The binder covers a patch of helix and loop on a HEPN domain-containing protein from Hyphomicrobiales. This surface mixes the nonpolar faces of tryptophan, isoleucine and proline with polar and charged side chains.

Target: MARTGSTKKKDATYISGRLTVARAYLKEARNSNDWADPGDIGNPSISAVKNCAIAYADALTAKYRGEINQGDHSAVVKLLRAALGKELPNRQEANLKALLDQKDEVQYGSRSKTRDDAERALERLEELVTWAEAQLLK

Starting minibinder: SVKTADELQEYVAGLVHGLAESDFTLEEILAYVKAKLDKAVREGNDPEEAAEIYEFGRRFAREQLAQ

This is the structural model for those sequences.
């Protein structure tokens, strides 16, 4: 005996909410990068890029498996691969992995990322987003 | 080069959010925000609007760091 209806609506609501968040982070990432001065640190842009990528990955994972990532960034890529199988292009998996790689090491000094780091991150994100949006339309 | 008040506030919110996630302190975040708002005023933004946005940035930074 199973109750139905509310689970399907909850999944759709979650997916729509994550996409709204993802697109807001995309706008934030673009604005931060476009409005940065030469020599500015890249941290605001890179933060928005990472959050955008995670939100798109979560939406796709929920769409294909109905599972929610509980905030473990190392799990994001694994769950997406499990949900999509062969439909996840290796290039996009590599882009996602590269975006989520974070080194905040106190022993190495500065916490800052460069403007060039942010520009490269945004380029990877734009490629990932183009693919993810197309995938979500299926 | 003059930003609307809404654009400047969105920009400040993004600065605060990203710096808080990067383990910058409240004082470091607010110094960065202040520098950007001072530049915006030099470029033609209204100083009273910039002051209001600074106070928004301060409240938002405290909220982000408390999480």
């Amino acid at each position: 005996m199973a109750r139905t209806g509310s689970t399907k609506k909850k999944d759709a609501t979650y997916i729509s909410g994550r996409l709204t968040v993802a697109r807001a982070y995309l706008k934030e990432a673009r604005n931060s990068n476009d409005w940065a001065d030469p020599g500015d640190i890249g941290n605001p842009s890179i933060s928005a890029v990472k959050n955008c990528a995670i939100a798109y990955a979560d939406a796709l994972t929920a769409k294909y498996r109905g599972e929610i990532n509980q905030g473990d960034h190392s799990a994001v890529v694994k769950l997406l691969r499990a949900a999509l199988g062969k439909e996840l292009p290796n290039r996009q998996e590599a882009n996602l992995k590269a975006l989520l790689d974070q080194k905040d090491e106190v022993q190495y000094g500065s916490r800052s990322k460069t403007r060039d780091d942010a520009e490269r991150a945004l380029e990877r994100l734009e490629e990932l987003v183009t693919w993810a949006e197309a995938q979500l339309l299926k | 080069s003059v930003k609307t008040a809404d654009e400047l506030q969105e920009y400040v919110a993004g600065l605060v959010h990203g710096l808080a996630e990067s383990d910058f302190t409240l004082e470091e975040i607010l110094a960065y925000v202040k520098a950007k708002l001072d530049k915006a005023v030099r470029e033609g933004n209204d100083p009273e609007e910039a002051a209001e946005i600074y106070e928004f940035g301060r409240r938002f930074a405290r909220e982000q760091l408390a999480q």

At the outset, the binder's first helix lies along target Y25, W35 and P44, and its second faces the loop bearing target D37, D40 and I41. All structures and effects on binding here are computed rather than measured, and may be mistaken. Each mutant is compared with the parent sequence, the best design up to that point.

The first mutant changes G to R at position 18 and E to A at position 21, and predicted binding is greatly reduced. Binder G18 only grazes the target, whereas E21 hydrogen-bonds to target S47 and N51. Alanine cannot make those bonds and arginine may crowd the site, but the mutant cannot be placed reliably, and either change could be responsible.

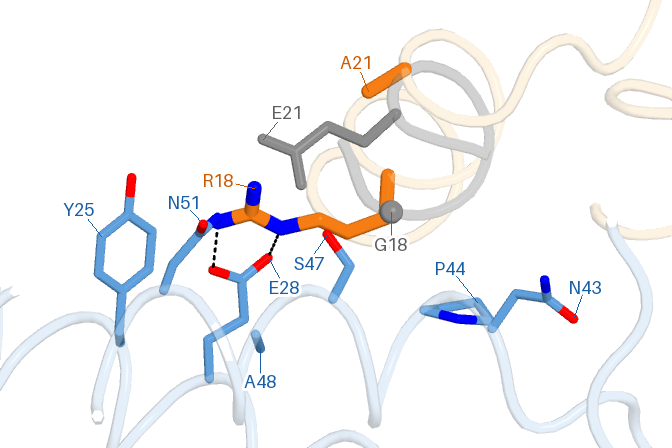
G to R at position 18 and E to A at position 21, with old side chains gray, new ones orange, and target residues, including S47 and N51, blue. These views use one predicted model apiece and draw its polar contacts as dashes; the text follows the consensus of the predictions, so the two can differ.

Changing K to N at position 36 is predicted to be strongly deleterious. From the binder's second helix, lysine forms salt bridges with target D37 and D40. Asparagine keeps no lasting contact, probably because it lacks the reach and charge to engage this acidic loop.

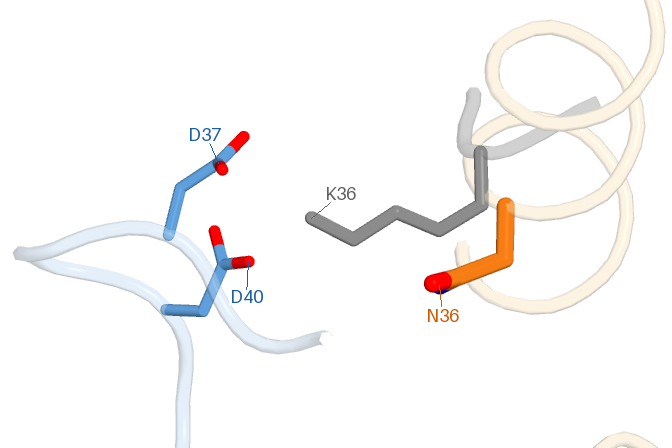
K to N at position 36, with target D37 and D40.

With L to H at position 19, predicted binding is sharply reduced. The first-helix leucine rests against target P44, and histidine touches both P44 and I41. Contacts alone do not explain the loss; a polar ring may suit these nonpolar neighbours poorly.

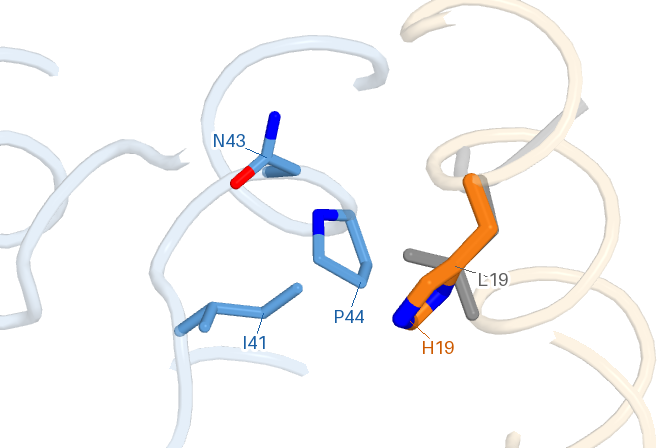
L to H at position 19, beside target I41, N43 and P44.

Pairing Y to D at position 11 with K to Q at position 36 is predicted to be highly deleterious. The binder gives up the ring that lies against target W35 and the charge that pairs with D37 and D40. No dependable bound arrangement emerges, and both losses may contribute.

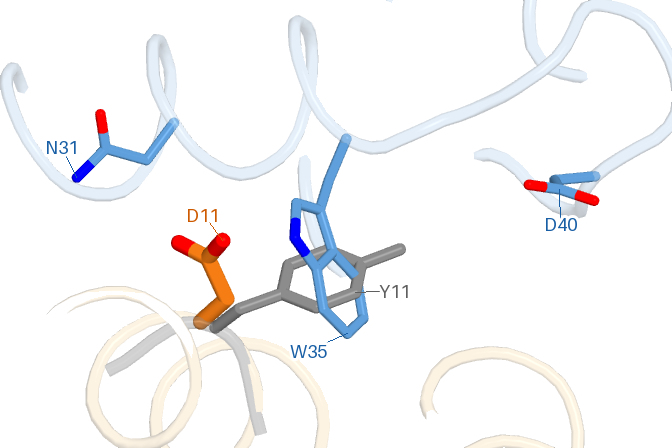
Y to D at position 11, with target N31, W35 and D40.

H to L at position 17 leaves predicted binding essentially unchanged. Histidine, on the first helix, leans on target Y25, while leucine merely brushes S47. The salt bridge from binder E10 to target K27 also disappears, suggesting that neither it nor the Y25 contact is indispensable.

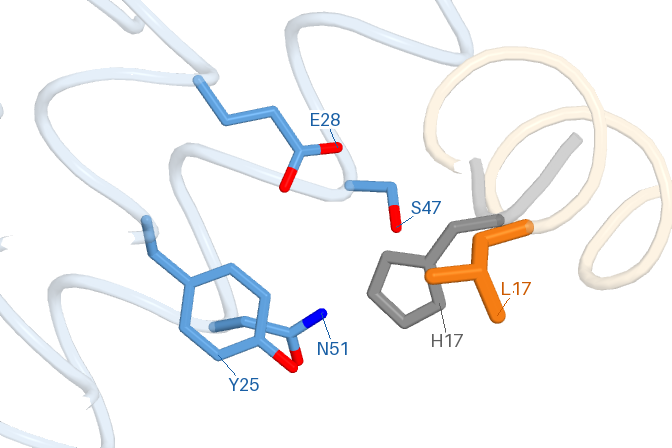
H to L at position 17, near target Y25, E28 and S47.

Predicted binding is reduced by E to A at position 10 together with K to E at position 34. Alanine drops the salt bridge to target K27, while binder position 34 has no persistent target contact before or after. Since the previous mutant loses that bridge at no evident cost, the charge reversal at 34 may matter too.

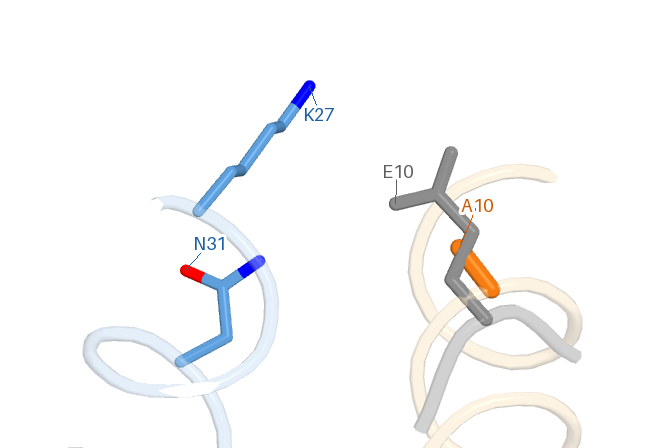
E to A at position 10, with target K27 and N31.

The change of L to W at position 19 is predicted to be severely deleterious. Leucine fits against target P44, but with tryptophan the binder finds no convincing placement. The much larger side chain plausibly has too little room.

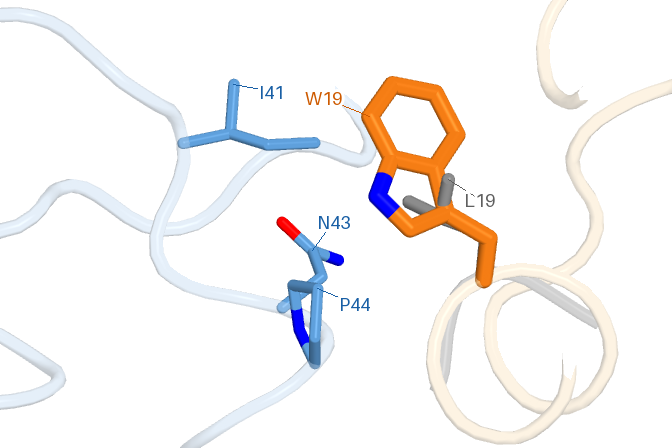
L to W at position 19, beside target I41, N43 and P44.

A mutant with L to Y at position 19 and D to F at position 23 has reduced predicted binding. Tyrosine meets target I41 as well as P44, and binder Y32 loses its hold on I41. Loop position 23 retains its backbone hydrogen bond to target R111. The changes are not separated, but the result fits a preference for leucine over rings at 19.

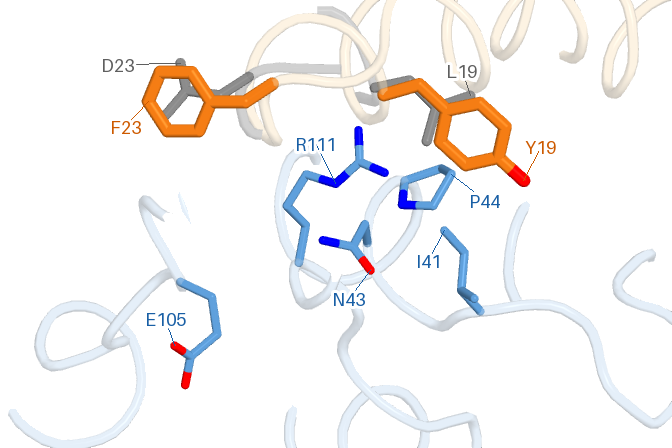
L to Y at position 19 and D to F at position 23, with target I41, P44 and R111.

Combining E to D at position 10 with Y to H at position 32 is predicted to be deleterious. The shorter acid no longer pairs with target K27. Histidine on the second helix still touches target I41, though with a smaller ring than tyrosine. Either difference could account for the decline.

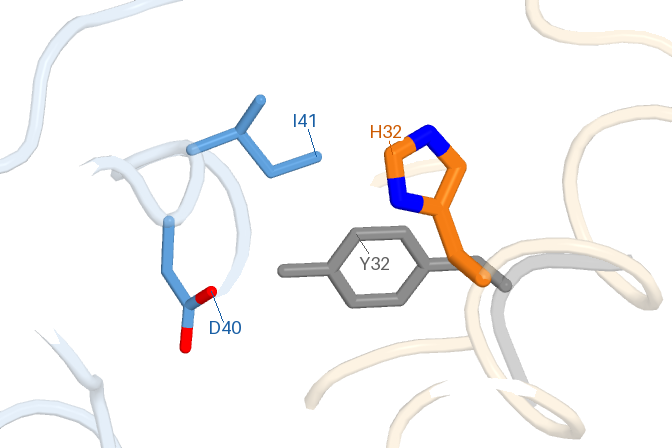
Y to H at position 32, near target D40 and I41.

For Y to E at position 11 plus L to M at position 15, predicted binding is reduced. These first-helix positions keep their respective contacts with target W35 and P44, but glutamate brings negative charge close to target D40. Repulsion is a reasonable explanation, although methionine may share the cost.

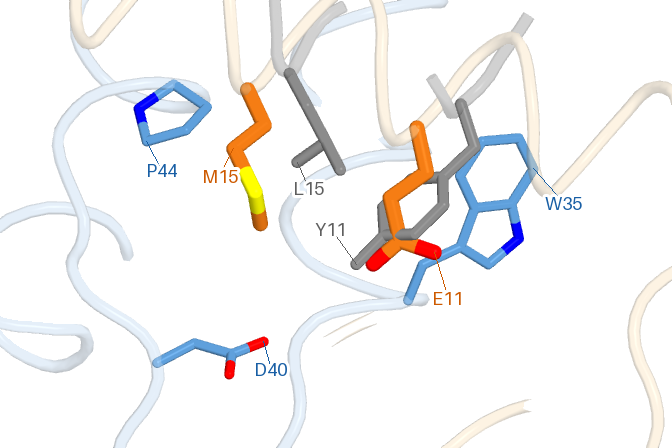
Y to E at position 11 and L to M at position 15, with target W35, D40 and P44.

E to K at position 28 is predicted to be deleterious. Binder E28, on the second helix, forms a salt bridge with target R111. Lysine carries the same charge as that arginine and only skims target S110, so the lost pairing is the likely cause.

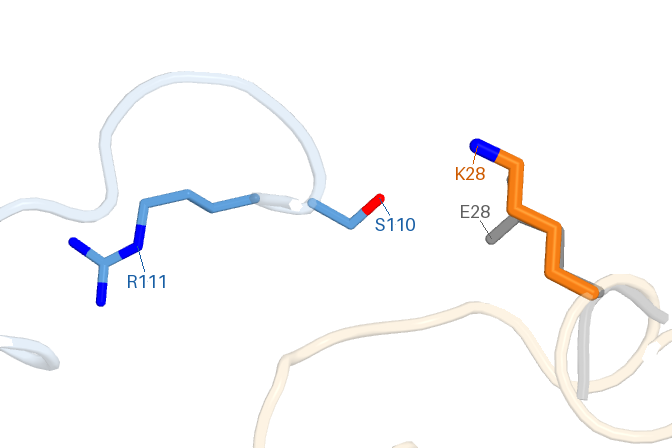
E to K at position 28, with target S110 and R111.

With Y to R at position 11, predicted binding is improved, and this mutant becomes the parent sequence. Arginine preserves tyrosine's contact with target W35, adds one with N31, and forms a salt bridge with D34. Binder L8 and L15 also settle against W35 as E7 leaves it. A long, positive side chain seems to suit a tryptophan flanked by acids, consistent with the poorer mutants carrying aspartate or glutamate here.

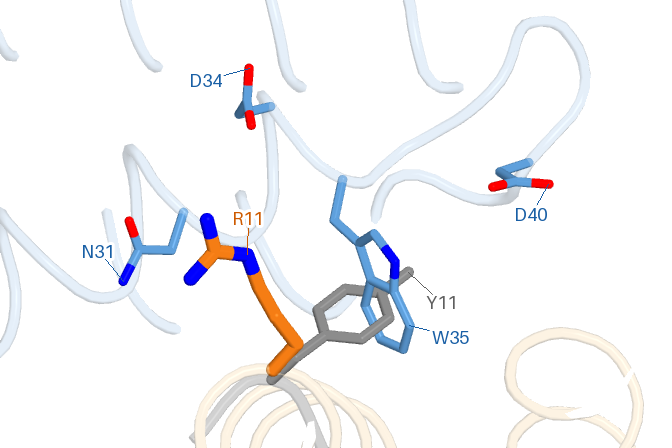
Y to R at position 11, among target N31, D34, W35 and D40.

When E to K at position 28 is made in the new parent sequence, predicted binding is again reduced. Lysine finds no stable partner, which supports a role for glutamate's pairing with target R111.

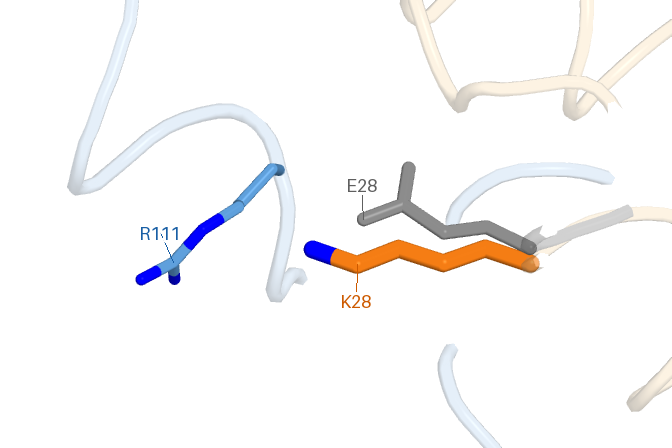
E to K at position 28, beside target R111.

Together, K to F at position 3 and T to S at position 25 are predicted to be beneficial, and both loop changes are carried forward. Phenylalanine replaces lysine against target W35, while serine, like threonine, hardly reaches target R111. Binder R11 also gains a hydrogen bond to target N31. Aromatic packing is an appealing explanation, but neither change is tested alone.

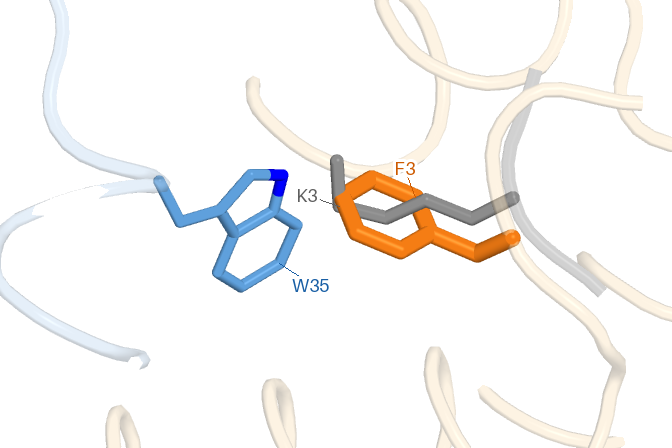
K to F at position 3, with target W35.

V to M at position 12 with F to L at position 24 gives greatly reduced predicted binding. Both valine and methionine touch target W35. In the binder's loop, F24 nestles against target I41, N43 and R111, whereas leucine makes only glancing contact with I41. That lost packing is the more visible cause, though methionine cannot be excluded.

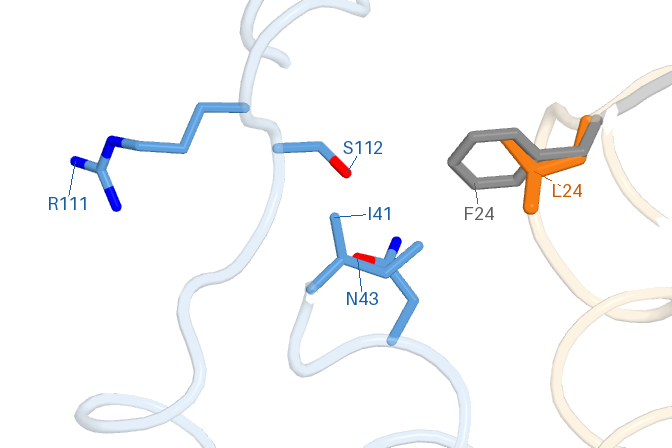
F to L at position 24, among target I41, N43 and R111.

Predicted binding is improved by H to R at position 17, and the change is kept. Arginine maintains the contact with target Y25 and adds a salt bridge to target E28. Since leucine here is predicted to be neutral, the gain probably comes from combining reach with positive charge.

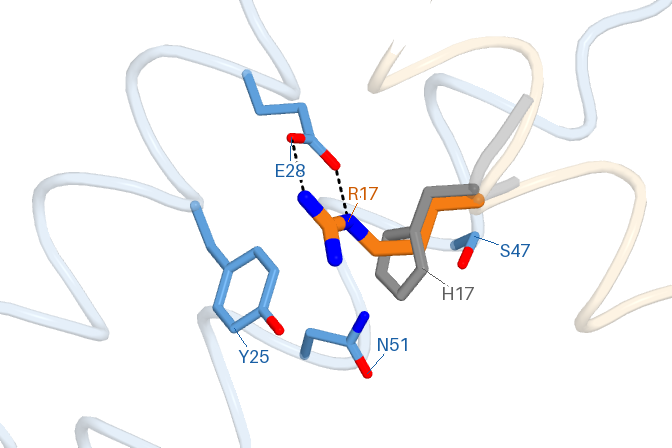
H to R at position 17, with target Y25 and E28.

This last mutant is the best design overall, with predicted binding greatly improved over the start. It carries K to F at position 3, Y to R at position 11, H to R at position 17 and T to S at position 25.

Final minibinder: SVFTADELQERVAGLVRGLAESDFSLEEILAYVKAKLDKAVREGNDPEEAAEIYEFGRRFAREQLAQ

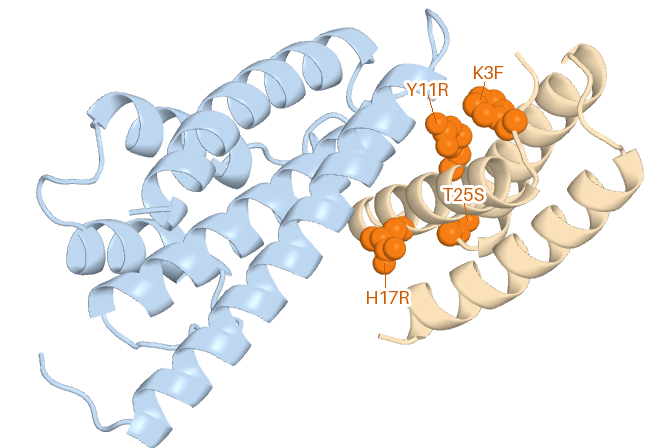
The final complex, with the target pale blue, the binder pale orange, and side chains that differ from the start as orange spheres.

The predictions favor a binder that covers this target's nonpolar side chains while matching the charges beside them. That means arginine at 11 by target W35 and its acidic neighbours, arginine at 17 by target Y25 and E28, lysine at 36 facing target D37 and D40, and glutamate at 28 facing target R111. Leucine is preferred at 19, by target I41 and P44. With less certainty, because the evidence comes from paired changes, the predictions also favor phenylalanine at 3 and 24, glycine at 18, and a hydrogen-bonding glutamate at 21. They argue against rings at 19, a short neutral side chain at 36, a positive charge at 28 and, probably, an acid at 11.